An aspartate on a strand of the target, grouped with two others into an acidic cluster, marks the site examined on this polymerase nucleotidyl transferase domain-containing protein from Pseudomonadota. The site also includes a nonpolar patch around a helical phenylalanine, and the binder was a nanobody. All structures and effects were computed rather than measured, with each effect obtained by comparing predicted interfaces.

Target sequence: MPELALERLDMQPQHLALLRELLHQHLPQAEVWAYGSRVNGDGHEASDLDLVVRQPADPKQETPALWEMKEALVESNLPIRVDVVDWAHIPASFHREIERAYVVVQTGSGDA

Starting nanobody sequence: DVQLVESGGGLVQPGGSLRLSCAASGDTSGINRTGWYRQAPGKQRELVATILIDGSTQYADSVKGRFTISRDNAKNTVYLQMNSLRPEDTAVYYCNAKVIGGGLGFAYYWGQGTLVTVSS

The two are predicted to dock like this:
């Protein structure tokens, strides 16, 4: 199953709450997925958090203001390195890797 | 697996420039992040610059405005252009790749390093 339940995200609850607050504050309209080792069962305390941001109405469009959100993450108390990529700027083969196992962290479009 | 080979290090005077190269070979299709790290004698290895699969970049504060990371996808090579070099930039520079694949999460690969010496 490509989409996994949010509970499958290997992340302390207080850190997840901070992340979701920052995402909603800076990118409220974006759909945000987590993938990689924190999702596929291979995570640990020092693992990166890997996020991809998507425009739900048209995933080929880049996400505006992504730089501001990345800066907010760096300045926050989140003690995890976060790699954030734009779905519109990565190749289709990498889309397929992400789609093998991911968790939706934010749905965007007012569903947040 | 991914193999990384750095090149371009050497001796340079303060204010000079060098370009480092990190050539990737093997199964490079899953590379999510490539980065440059450096280690000066007696110090811990520190991040210098990274470039993600979407082209976005990040730099250590100490090198912003002087160093530029870039990528040539056709050659599977990442570059670090180092301008306005200072003696404190002296270090062994290492290339690192974070690679996704196979449902096991990420694997991390390192090159053997290239020495940069900045001295008058």
């Amino acid at each position: 199953m490509p989409e996994l339940a949010l509970e499958r995200l290997d992340m302390q609850p207080q850190h997840l709450a901070l992340l979701r607050e920052l995402l909603h504050q800076h990118l409220p309209q974006a759909e945000v997925w987590a993938y990689g080792s924190r999702v596929n069962g291979d995570g640990h305390e020092a693992s990166d958090l890997d996020l991809v941001v998507r425009q739900p109405a048209d995933p080929k469009q880049e996400t505006p203001a992504l730089w501001e959100m990345k800066e907010a993450l760096v300045e926050s108390n989140l003690p995890i390195r976060v790699d954030v990529v734009d779905w519109a700027h990565i190749p289709a083969s990498f889309h397929r890797e992400i789609e093998r196992a991911y968790v939706v962290v934010q749905t965007g479009s007012g569903d947040a | 697996d991914v193999q990384l080979v750095e090149s371009g290090g050497g001796l340079v005077q303060p204010g000079g420039s060098l370009r480092l190269s990190c050539a990737a070979s093997g199964d490079t299709s899953g590379i999510n992040r490539t980065g440059w790290y450096r280690q000066a004698p007696g110090k811990q290895r520190e991040l210098v610059a990274t470039i993600l699969i979407d082209g976005s970049t990040q730099y250590a504060d100490s090198v912003k405005g002087r160093f530029t990371i870039s990528r040539d996808n056709a050659k599977n090579t990442v570059y670090l252009q180092m301008n306005s070099l200072r003696p404190e930039d002296t270090a062994v520079y290492y290339c690192n790749a974070k690679v996704i694949g196979g449902g096991l999460g990420f694997a991390y690969y390192w090159g053997q390093g290239t020495l940069v010496t900045v001295s008058s």

Residues are numbered sequentially along each chain, not by an antibody scheme. In the starting model, binder K98 formed salt bridges with target D48, D50 and D83, and binder R33 with D48 and D83. Binder I53 and I100 both rested against target F94.

Design 1 combined I31L in CDR1 with G105I in CDR3 and was predicted to bind worse than the starting nanobody. Binder I31 had grazed target F94, and G105 had grazed target N40 and D42. Neither replacement held a steady contact, and new packing between binder L104 and target E97 apparently did not compensate.

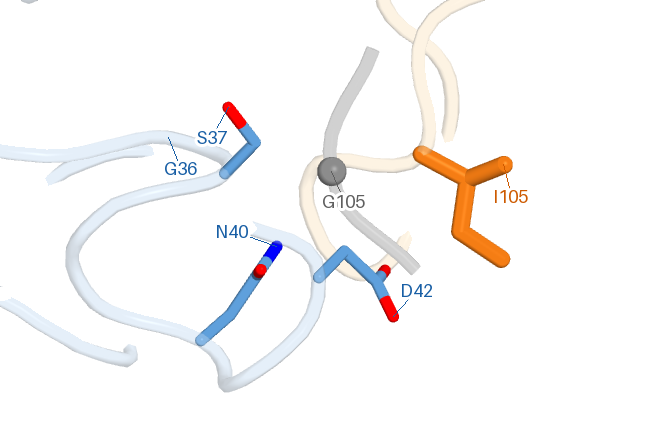
G105I near target G36, S37, N40 and D42, with the old side chain in gray, the new one in orange and target residues in blue. Only one of the repeated predictions is pictured each time, with dashes for its possible hydrogen bonds; a bond that most other predictions lack is treated as absent in the text.

Design 2 made S29D in CDR1 and I53E in CDR2, giving a large predicted loss. Binder S29 had only brushed target F94, whereas I53 had packed against target I90, P91 and F94. The variant could not be placed reliably on the target. A carboxylate would be costly to bury in that nonpolar patch, although the two substitutions were not separated.

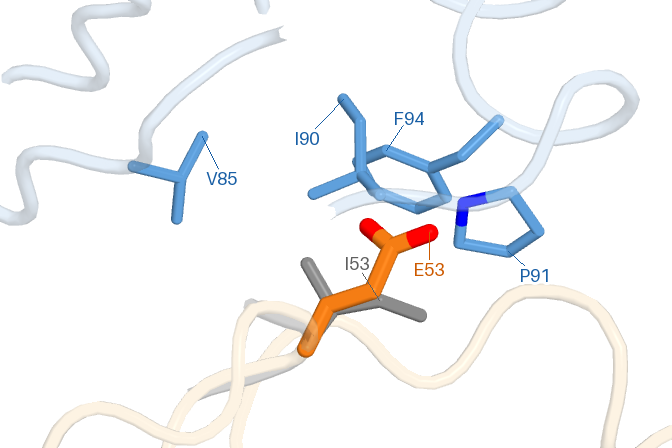
I53E laid onto the earlier design's pose, with target V85, I90, P91 and F94.

Design 3, carrying I53F and the CDR3 substitution I100L, was expected to be a much weaker binder than the starting nanobody. Both isoleucines had lain against target F94, and no dependable pose emerged once they were replaced. The new side chains were still hydrophobic, which suggests a problem of size or shape.

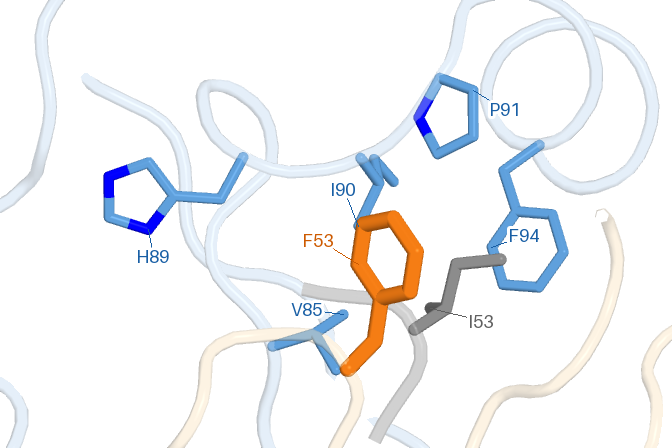
I53F with target V85, H89, I90, P91 and F94.

Design 4 made I100L alone, and the predicted effect was positive. Leucine kept the contacts of isoleucine with target Y35 and F94 and also reached target E97, perhaps because it branches farther from the backbone. This result pointed to the bulkier ring of I53F as the likely liability in design 3. I100L was carried forward.

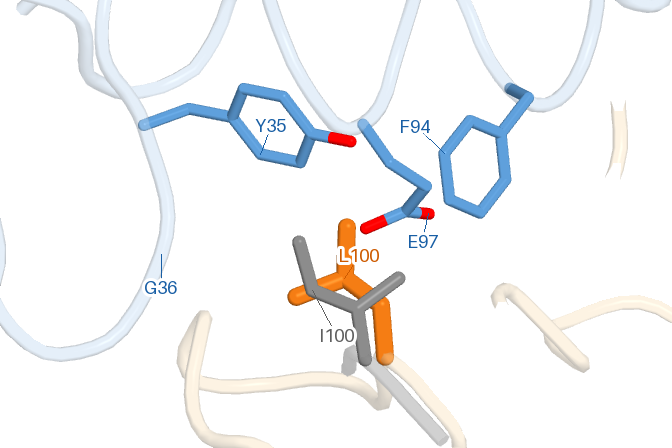
I100L with target Y35, G36, F94 and E97.

Design 5 introduced S56E in CDR2 and was predicted to bind far worse than the best design so far. The serine had formed a hydrogen bond with target K70. Although glutamate could in principle pair with that lysine, no reliable pose was found. Its greater length, or its charge so near binder D54, may have been unsuitable.

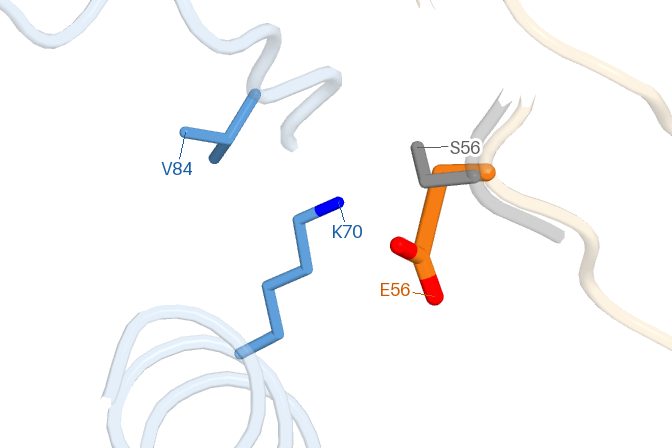
S56E with target K70 and V84.

In design 6, G30L in CDR1 and G102P in CDR3 together produced a predicted gain. Binder L30 packed against target F94, which the glycine had scarcely reached, while position 102 had no stable contact before or after. Binder L104 also gained target E97, and binder L100 lost target Y35. Added nonpolar surface or a stiffer loop could account for the gain, and both substitutions were kept.

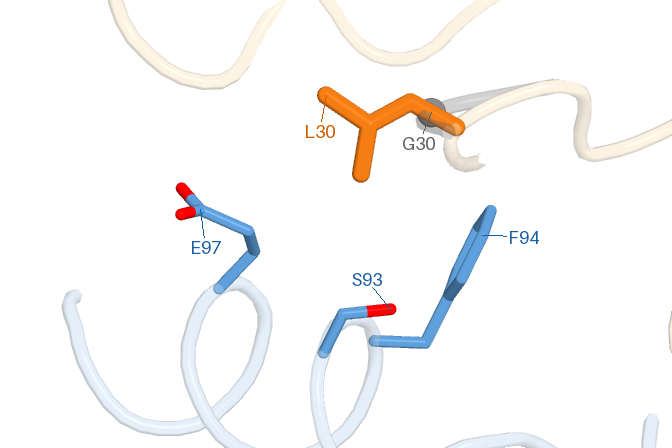
G30L with target S93, F94 and E97.

For design 7, R33G in CDR1, the predicted effect was strongly negative. The arginine had formed salt bridges with target D48 and D83 and lain against target R81, whereas glycine made no lasting contact. Pairing with the two aspartates appears to have been worth much more than any repulsion between the arginines.

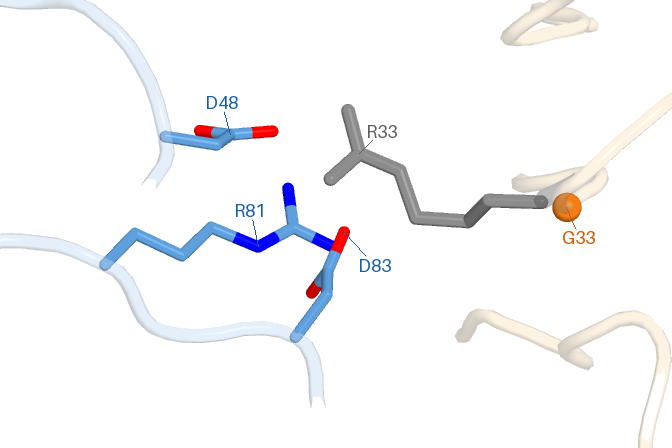
R33G with target D48, R81 and D83.

Design 8 paired F106T with A107P in CDR3 and was expected to be a stronger binder. Binder F106 had covered target Y35, G36 and D50, yet neither new residue touched the target steadily. Binder N32 gained a hydrogen bond to target D50, and binder L100 recovered target Y35. Backbone hydrogen bonds from binder G103 and L104 to target N40 were lost, as was the packing of L104 against target E97. Removing the ring may have opened D50 to a polar partner, or the proline may have reshaped the loop. Both substitutions were carried forward.

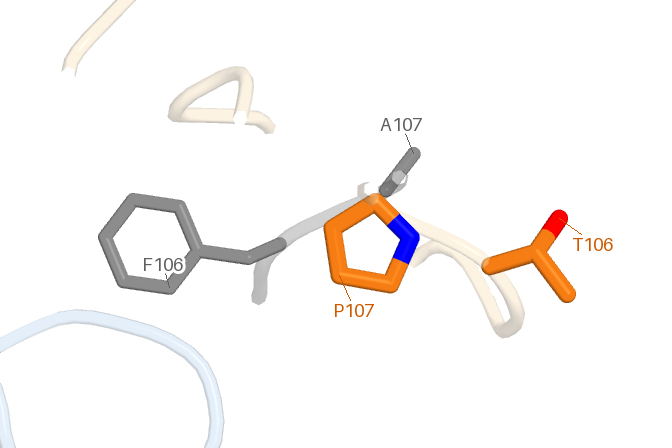
F106T and A107P, with the old binder laid onto the new pose and no target residue close enough to be drawn.

Design 9 made D54E in CDR2, and a large predicted loss followed. The aspartate had packed against target V85 and H89 and hydrogen-bonded to the backbone of target D86. Glutamate kept the packing, reached target I90 and formed a salt bridge with target K70, but the backbone bond disappeared and binder I53 lost its contact with I90. The fit of the shorter side chain seems to have mattered more than an added charge pair.

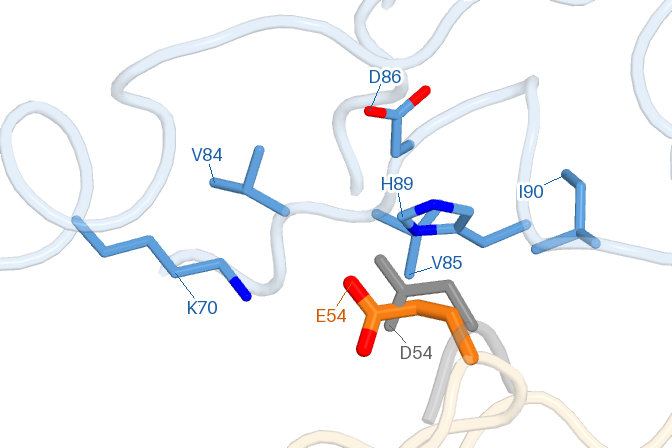
D54E with target K70, V84, V85, D86, H89 and I90.

Design 10, with L30K in CDR1 and L104Q in CDR3, was predicted to bind about as well as the best design so far and was not adopted. Lysine lay against target E97, as L30 by then did, without forming a salt bridge. At binder position 104, a backbone hydrogen bond to target D42 faded to a glancing contact.

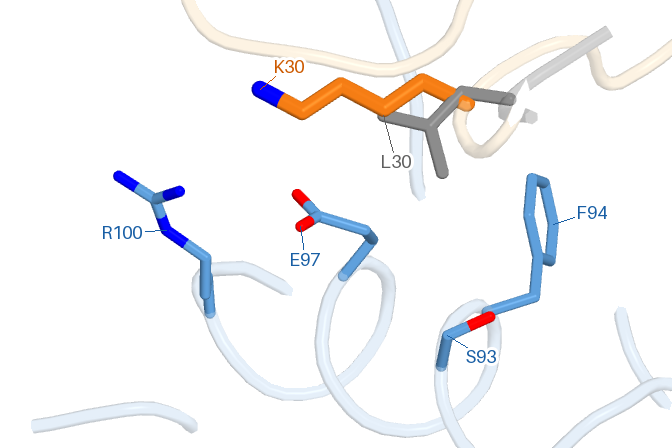
L30K with target S93, F94, E97 and R100.

The predicted effect of Y108E in CDR3, design 11, was neutral. A hydrogen bond from the tyrosine to target D48 gave way to two neighboring negative charges. These contacts do not explain the lack of a penalty, and tyrosine was retained.

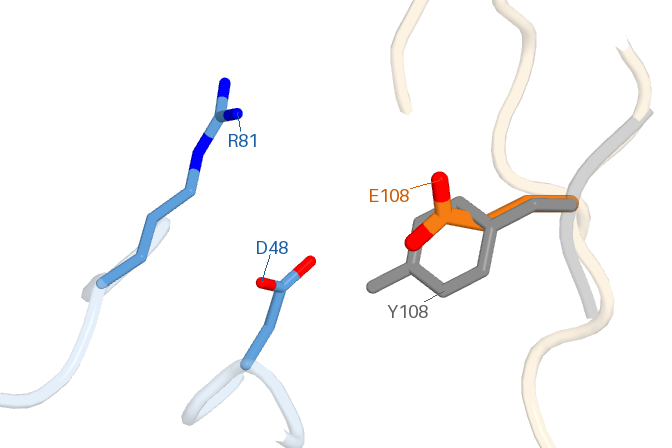
Y108E with target D48 and R81.

Design 12 made G101Q in CDR3 and left predicted binding essentially unchanged. The glycine had just brushed target N40, and glutamine found no steady partner, so there was probably little to gain or lose. The substitution was not kept.

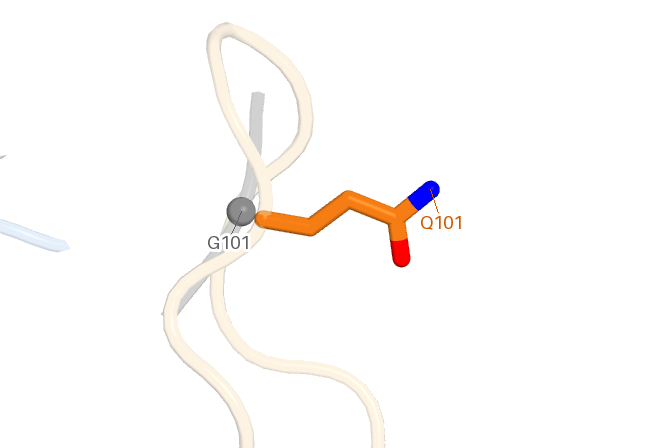
G101Q, with no target residue close enough to be drawn.

Design 13 joined L30Y in CDR1 to K98R in CDR3 and was expected to be a far weaker binder. Tyrosine added target S93 and F94 to the existing contact with E97, and arginine preserved all three salt bridges of the lysine. Binder T50 gained a hydrogen bond to target R81, while binder N32 lost its bond to target D50. The larger guanidinium group may have disturbed the polar network at the acidic cluster, but its effect was not isolated.

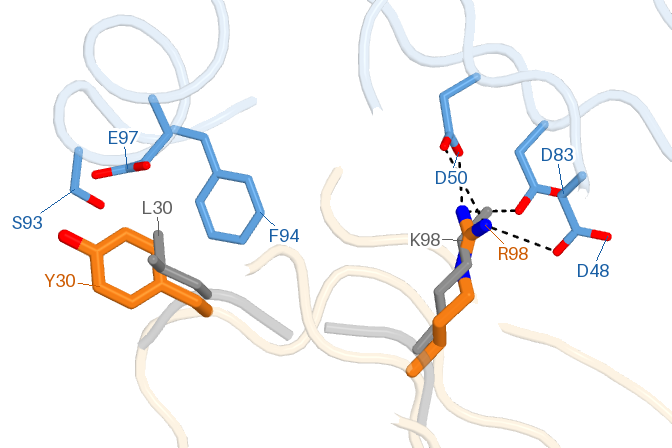
K98R and L30Y with target D48, D50, D83, S93, F94 and E97.

Design 14 combined L30Y with S56F in CDR2, and the predicted effect was negative. Binder Y30 lay against target S93 and E97, and F56 exchanged the serine's hydrogen bond for packing against target W67 and K70. Binder T50 bonded to target R81, and binder D54 gained a salt bridge with target K70. The added contacts did not account for the outcome, although a preference for a small polar residue at position 56 would also fit design 5.

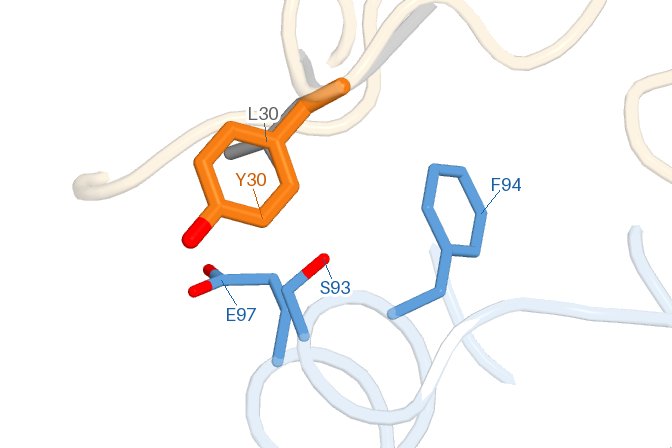
L30Y with target S93, F94 and E97.

With D54E in CDR2 and L100Y in CDR3, design 15 was predicted to bind much worse. Binder D54 had bonded to the backbone of target D86, and L100 had rested on target Y35, F94 and E97, but the variant had no trustworthy pose. Because D54E alone had given a large predicted loss, the contribution of tyrosine remained unknown.

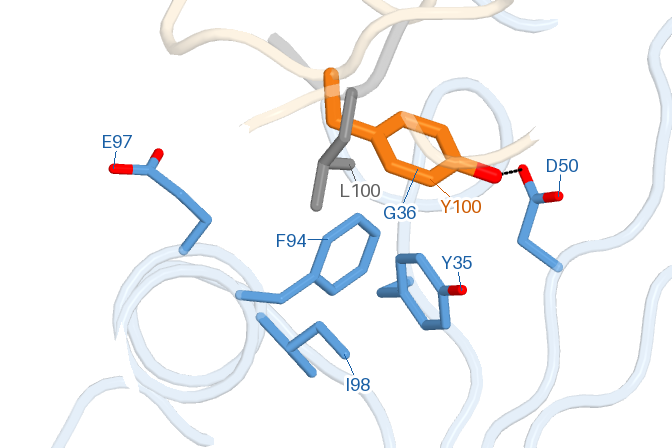
L100Y with target Y35, G36, D50, F94, E97 and I98.

In design 16, I31S in CDR1 and Q58Y in CDR2 gave a large predicted loss. Serine gave up the isoleucine's faint contact with target F94, while tyrosine, like glutamine, only skimmed target V74. Such small differences leave the result unexplained. Binder I31, also replaced in design 1, might help to shape CDR1.

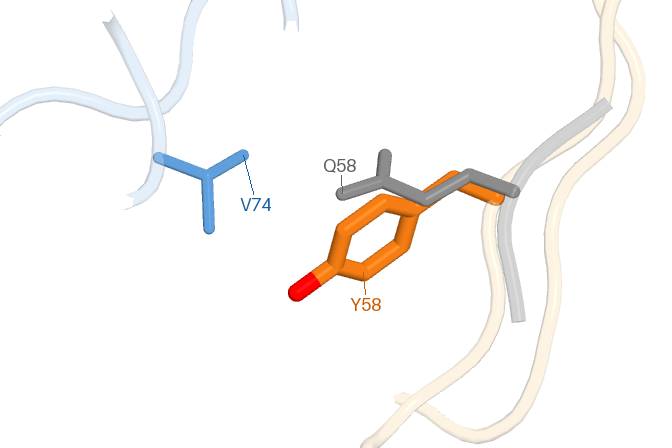
Q58Y with target V74.

Design 17 placed K98R and L100V in CDR3 and was expected to be a weaker binder. Arginine packed against target D48 and paired with D48 and D50, but lost the lysine's salt bridge to D83. The shorter valine kept target Y35 and F94 without reaching E97. Either missing contact could have contributed.

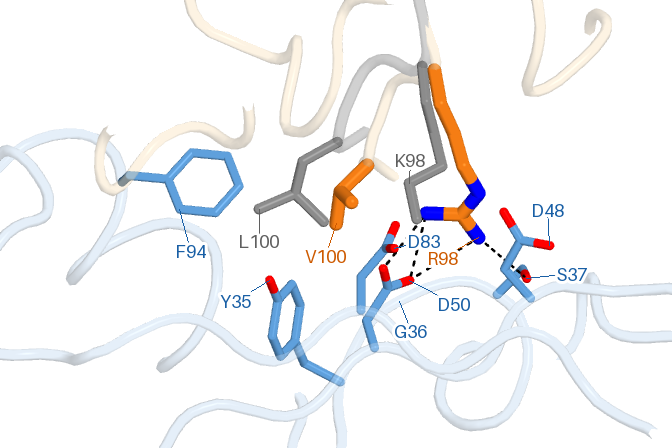
L100V and K98R with target Y35, G36, S37, D48, D50, D83 and F94.

For design 18, D54G in CDR2 with K98R in CDR3, the predicted effect was strongly negative. Glycine lost the bond to the backbone of target D86 and only grazed target V85, H89 and I90. Arginine held all three salt bridges, although binder Y108 lost its hydrogen bond to target D48. Losing the D86 bond is a plausible cause shared with design 9, but K98R may also have played a part.

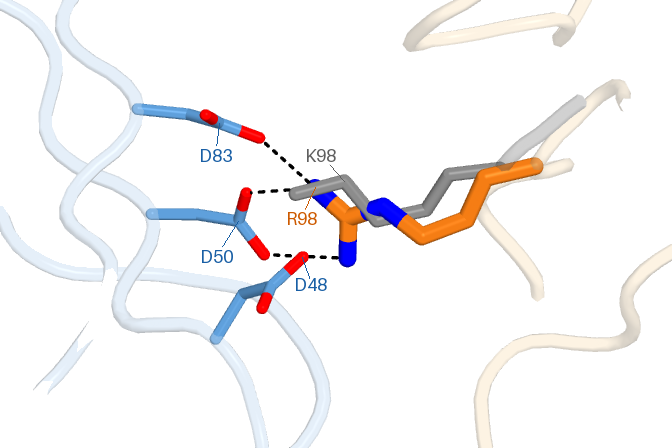
K98R with target D48, D50 and D83.

Design 8 was the best overall, carrying G30L, I100L, G102P, F106T and A107P. It was predicted to bind far better than the starting nanobody, and its interface was modelled with moderate confidence.

Final nanobody sequence: DVQLVESGGGLVQPGGSLRLSCAASGDTSLINRTGWYRQAPGKQRELVATILIDGSTQYADSVKGRFTISRDNAKNTVYLQMNSLRPEDTAVYYCNAKVLGPGLGTPYYWGQGTLVTVSS

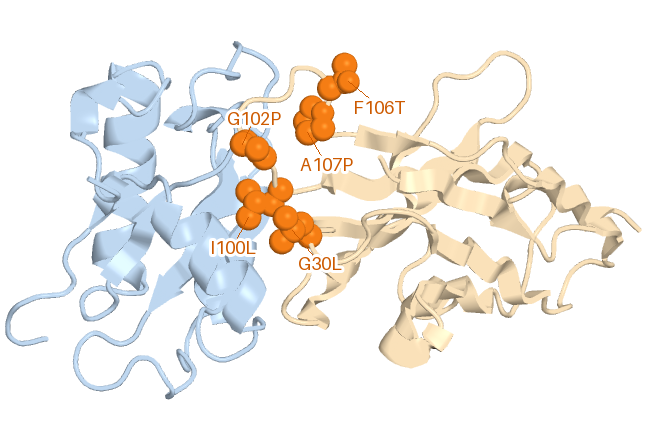
The final complex, with the target in pale blue, the binder in pale orange and side chains that differ from the start as orange spheres.

The predictions favored a binder that met target D48, D50 and D83 with arginine at position 33 and lysine at 98, supported by a hydrogen bond from binder N32. On the nonpolar surface they favored aliphatic side chains, with isoleucine at 53 against target I90, P91 and F94, and leucine at 100 against target Y35, F94 and E97. Short polar residues suited two CDR2 positions: aspartate at 54 for the backbone of target D86, and serine at 56 for target K70. Binder L30 with P102, and T106 with P107, were favored as pairs, while positions 101, 104 and 108 tolerated the replacements tried. The predictions argued against removing binder R33, placing glutamate at 54 or 56 and, on evidence from paired substitutions only, replacing I31, making K98R or putting an acidic or aromatic residue at 53. Extra contacts from larger side chains were no guarantee of a predicted gain.